We start with a 117-residue nanobody modelled against a penicillin-binding transpeptidase domain protein from Actinomycetes. Nothing here comes from an assay: every structure and every effect on binding is a model's prediction.

The target sequence is: MVEGLRGMMRDVVTSGTATRIADQGEIYGKTGEAEVDGGSHAWFVGYRGDIAFATLVVRGGSSDNAVAVTRDMFVALPEGY

The starting nanobody, numbered sequentially rather than by an antibody scheme, is: EVQLVESGGGLVQPGGSLRLSCAASGGQMNYVPDGWFRQAPGKEREFVAAIGMDLLWIAYADSVKGRFTISADNSKNTAYLQMNSLKPEDTAVYYCAKVAQGRDEDWGQGTLVTVSS

The binder's CDR2 region lies alongside a target strand, with L56, I58, Y60 and D62 making backbone hydrogen bonds to the target's L56, A54, A52 and D50, respectively. Binder W57 and A59 reach M73 on the target's helix, while framework residues F37 and F47 rest against its tail, around L77 to Y81.

## Mutant 1

R103K/E105W changes two CDR3 residues with no steady target contact. As far as predicted binding goes, the pair is strongly beneficial, and it becomes our working design. W105 packs against target A76, L77 and P78 and hydrogen-bonds to A76's backbone. K103 makes no lasting contact, so the tryptophan covering this nonpolar patch is the likelier cause.

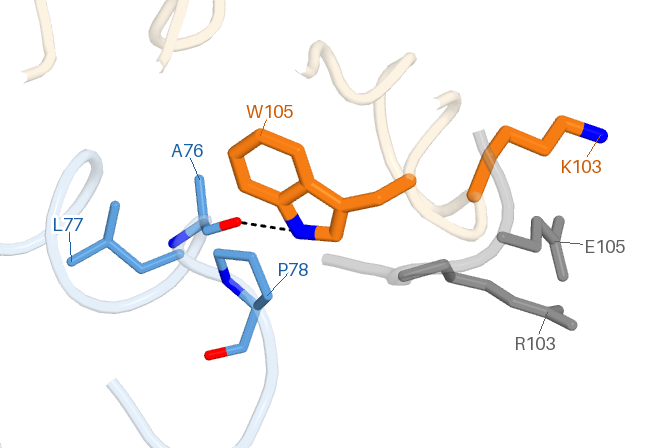
E105W/R103K beside target A76, L77 and P78, with old side chains gray, new ones orange and the target blue. Only one of the repeated predictions is pictured each time, with dashes for its possible hydrogen bonds; the text goes by what most predictions agree on, which may be fewer bonds.

## Mutant 2

Next comes P33Q/G52A/L56E/A59P. Binder P33 rests on target M73 and A76, G52 grazes M73, L56 brushes the strand, and A59 packs against F53. These replacements are predicted to strongly disfavor binding, and no reliable pose emerges. Proline could distort the paired strand, but any of the four might be responsible.

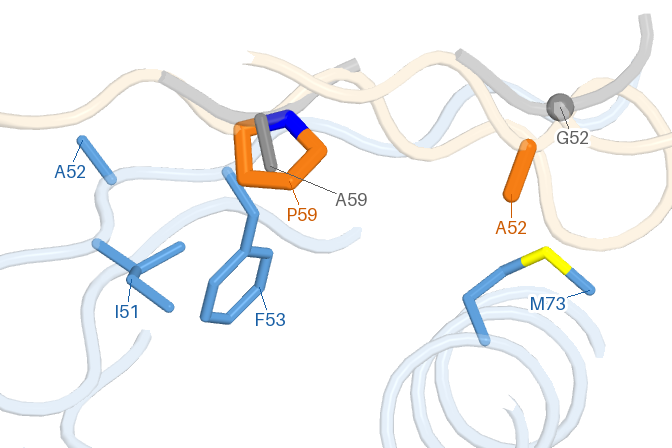
A59P/G52A overlaid on the earlier pose, near target I51, A52, F53 and M73.

## Mutant 3

L56M/A59S revisits the binder leucine skimming the strand and the alanine on target F53. The predicted change in binding is a large decrease, again without a trustworthy pose. Perhaps a polar serine suits that phenylalanine poorly, though methionine's part is unresolved.

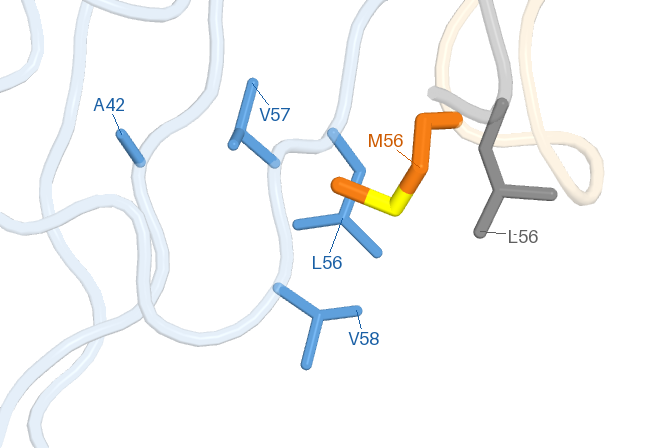
L56M overlaid on the earlier pose, near target L56, V57 and V58.

## Mutant 4

L56I/G102P changes that same leucine and a CDR3 glycine without steady contacts. Predicted binding improves, and we keep both. I56 pairs with the backbone of target L56 and packs against target V57, while binder K103 now hydrogen-bonds to the backbones of V75 and A76. Isoleucine favors strands and proline stiffens loops, so either could help.

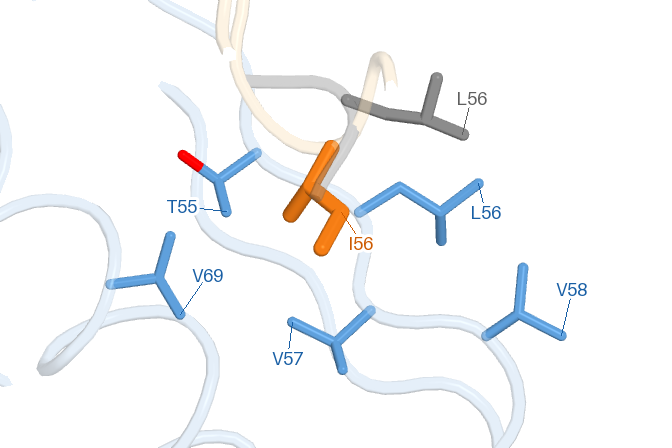
L56I beside target T55, L56 and V57.

## Mutant 5

In P33I/L55Y, neither original residue holds a steady contact in the working design. For modelled binding, the pair is beneficial, and both carry forward. I33 settles against target M73, plausibly a good hydrophobic match, while Y55 finds no regular partner.

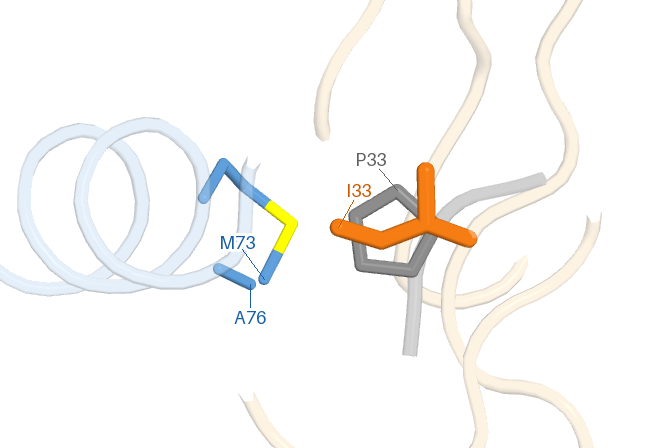
P33I near target M73 and A76.

## Mutant 6

V32N/I58T replaces a valine with no steady contact and the isoleucine whose backbone pairs with target A54. The pair has a roughly neutral influence on predicted binding, so the working design stands. T58 preserves the backbone bond, perhaps because threonine is also beta-branched and comfortable in strands.

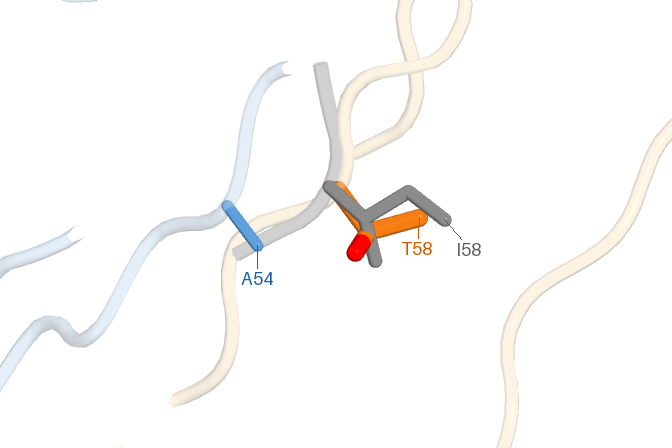
I58T beside target A54.

## Mutant 7

W57N/I58T combines that threonine with replacing the tryptophan that lies on target F53, T70 and M73. The predicted change is a decrease in binding, and we set it aside. N57 touches target T55, V69 and M73. Since I58T seemed tolerated, losing the broad aromatic surface is the likelier cost.

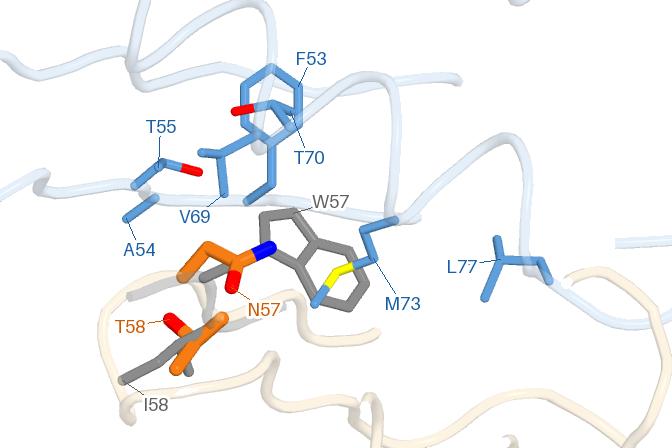
W57N/I58T near target F53, A54, T55, V69 and M73.

## Mutant 8

W57S/I58T swaps the same tryptophan for serine, again with threonine opposite target A54. Predicted binding suffers badly. S57 touches target T55 and hydrogen-bonds to the backbone of target L56, but misses the helix. Only position 57 differs from the previous mutant, suggesting serine is too short to bridge strand and helix.

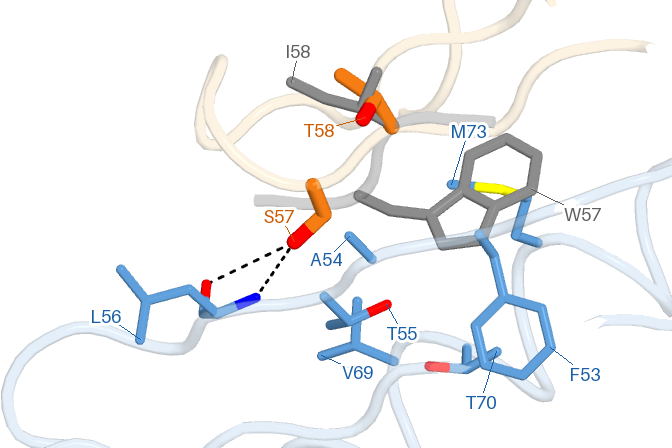
W57S/I58T near target A54, T55, L56 and M73.

## Mutant 9

I33E/I58E puts glutamates in place of the isoleucines contacting target M73 and A54. For predicted binding, this is strongly detrimental. E58 keeps the backbone bond, but E33 only grazes target M73 and A76. Charge near this nonpolar surface may be costly, though we cannot separate the replacements.

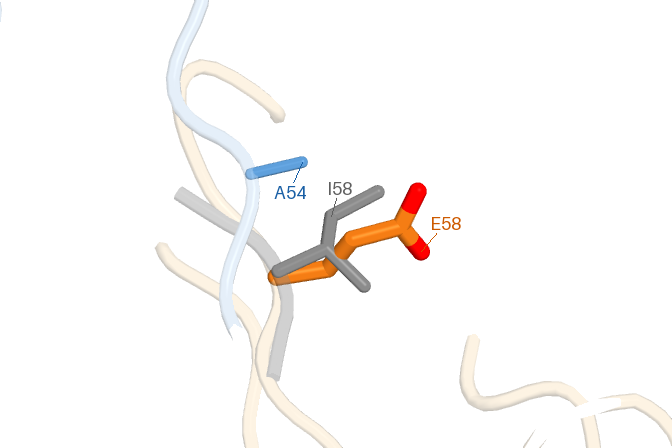
I58E beside target A54.

## Mutant 10

I58V/A59W alters the residue paired with target A54 and the alanine against F53. The model predicts that this heavily disfavors binding, and finds no convincing pose. Valine is a conservative change, so crowding by the tryptophan seems the more probable explanation.

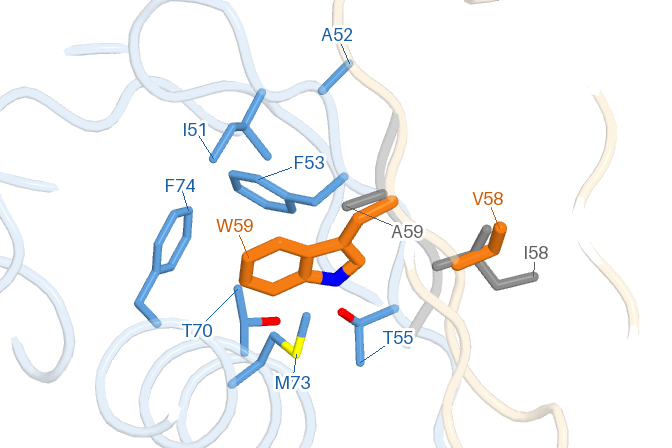
A59W/I58V overlaid on the earlier pose, near target F53, M73 and F74.

## Mutant 11

G52N/W57N/I58T changes the glycine grazing target M73, the tryptophan on F53, T70 and M73, and the isoleucine paired with A54. The predicted change is an increase in binding, giving a new working design. N57 hydrogen-bonds to target T55 and packs against V69 and M73; binder A50 meets M73, and Y55 meets target V57.

Only G52N separates this from mutant 7, so it makes the difference in this background. Yet N52 hardly touches the target, and may act by shaping CDR2.

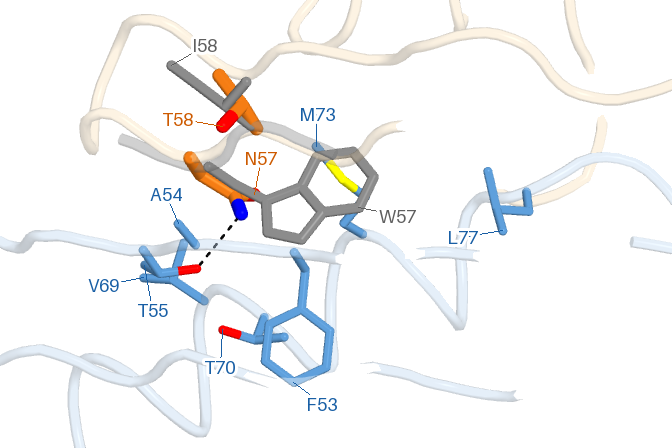
W57N/I58T near target A54, T55, V69 and M73.

## Mutant 12

N52D/Y55L replaces the asparagine skimming target M73 and the tyrosine now resting on target V57 and V69. Modelled binding suffers, and neither is kept. L55 has no steady contact, and D52 merely brushes V69 and M73. Lost aromatic packing or charge beside the helix could each account for it.

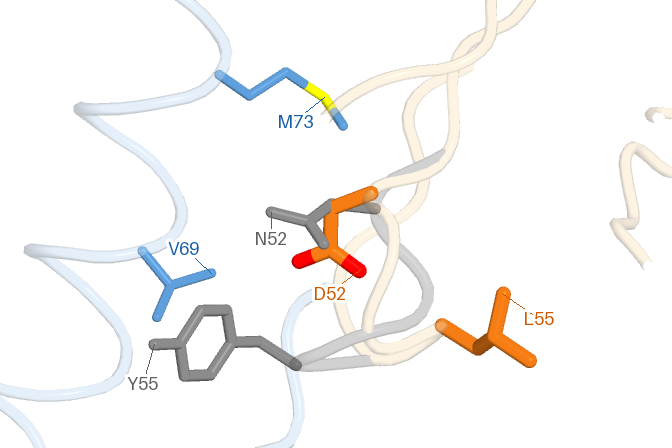
Y55L/N52D near target V69 and M73, with the old binder overlaid on the new pose.

## Mutant 13

N30D/V32N/D34W/M53G changes four binder residues, none in steady contact with the target. For predicted binding, the set is beneficial, and we adopt it. The new residues make no steady contacts either, while binder I33 loses target M73 and Y55 loses V57. The contacts do not explain this gain.

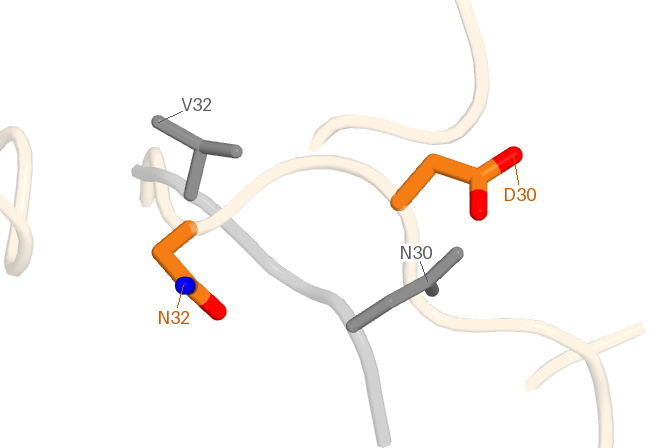
N30D/V32N, with no target residue close enough to draw.

## Mutant 14

N57D/W105Q replaces the asparagine bonded to target T55 and the tryptophan covering A76, L77 and P78. Together they are predicted to sharply disfavor binding, leaving no dependable pose. Removing the aromatic anchor and putting charge against the helix are both plausible causes.

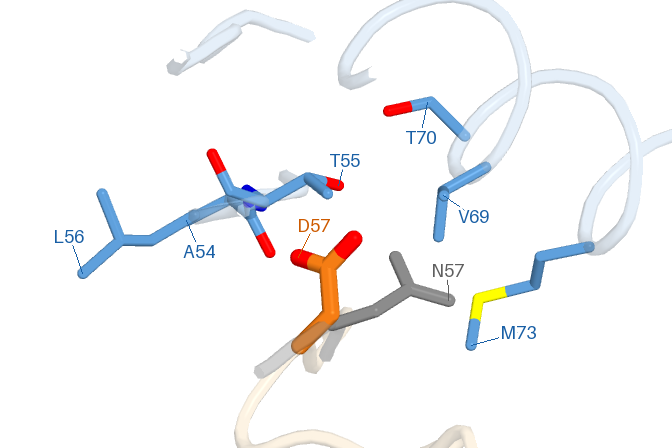
N57D overlaid on the earlier pose, near target T55, V69 and M73.

## Mutant 15

T58L/K103F changes the threonine paired with target A54 and the lysine hydrogen-bonded to the backbones of V75, A76 and L77. The computed change in binding is a decrease, so the working design stays. L58 retains the strand bond, whereas F103 simply packs against V75. Losing lysine's bonds at the helix end probably contributes.

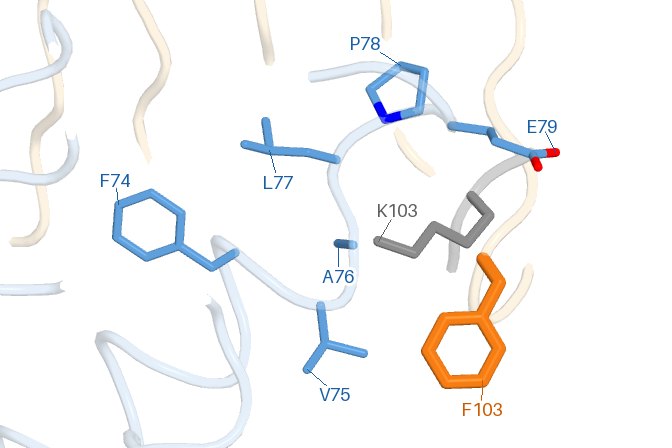
K103F near target V75, A76 and L77.

## Mutant 16

Y31S/Q101R changes CDR1 and CDR3 residues lacking steady contacts. Predicted binding is essentially unaffected, and we keep the working design. Neither new side chain engages the target, which fits the indifference.

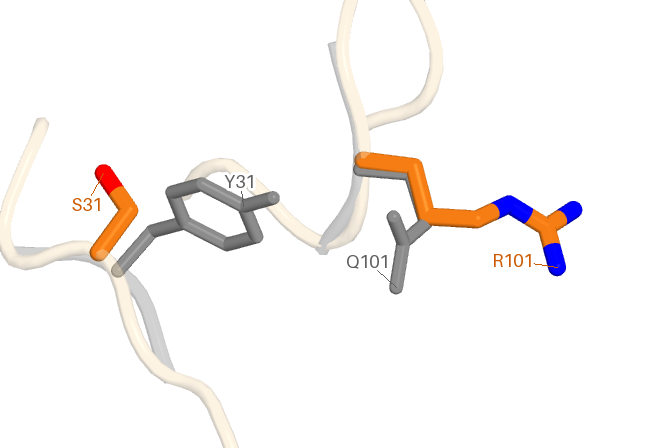
Y31S/Q101R, with no target residue within drawing range.

## Mutant 17

A50T/I56H replaces the alanine on target M73 and the isoleucine that pairs and packs with target L56. As far as predicted binding goes, this is detrimental, and it is dropped. The same contacts persist, so they offer little explanation; more polar side chains may simply suit these hydrophobic partners less.

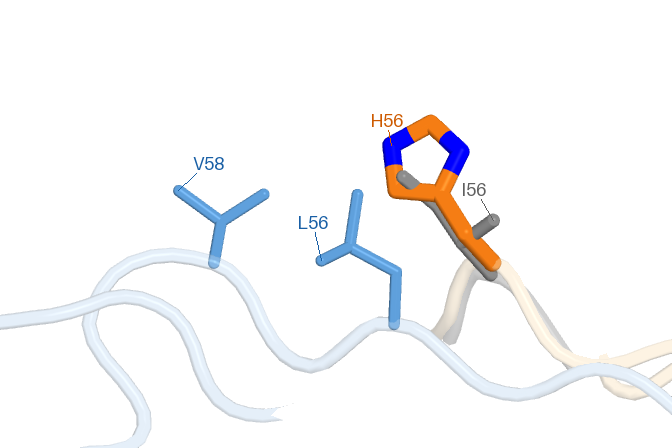
I56H beside target L56 and V58.

## What the target wants

The best design is mutant 13, with a confidently modelled interface and predicted binding far better than the start.

Its sequence is: EVQLVESGGGLVQPGGSLRLSCAASGGQMDYNIWGWFRQAPGKEREFVAAINGDYINTAYADSVKGRFTISADNSKNTAYLQMNSLKPEDTAVYYCAKVAQPKDWDWGQGTLVTVSS

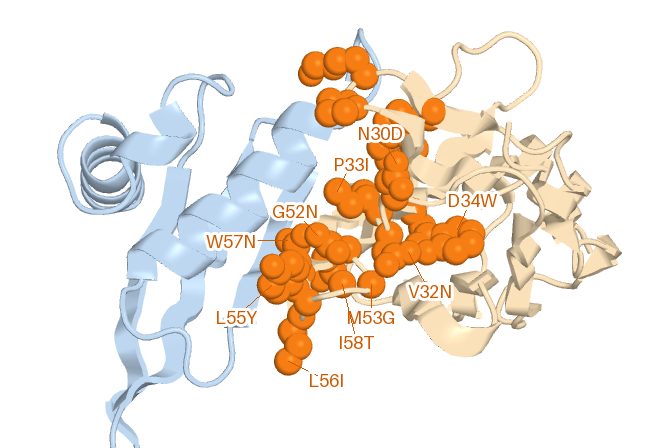
The final complex, with the target pale blue, the binder pale orange and changed side chains as orange spheres.

The predictions favor a binder that pairs with the target's D50 to L56 backbone through positions 56, 58, 60 and 62, with beta-branched residues such as I56 and T58. Small, nonpolar A59 sits on target F53 and A50 on M73. Binder position 57 should reach the helix, as tryptophan or, when accompanied by N52, asparagine, with Y55 nearby on target V69.

At the helix end and tail, the predictions favor K103 bonding to the target backbone and a large aromatic, W105, over A76 to P78, while framework F37 and F47 cover the tail out to Y81.

They disfavor serine at binder position 57 and, with the caveat that these changes came in combinations, any tested replacement of A59, acidic residues at 33, 52 and 56 to 58, and giving up K103 or W105.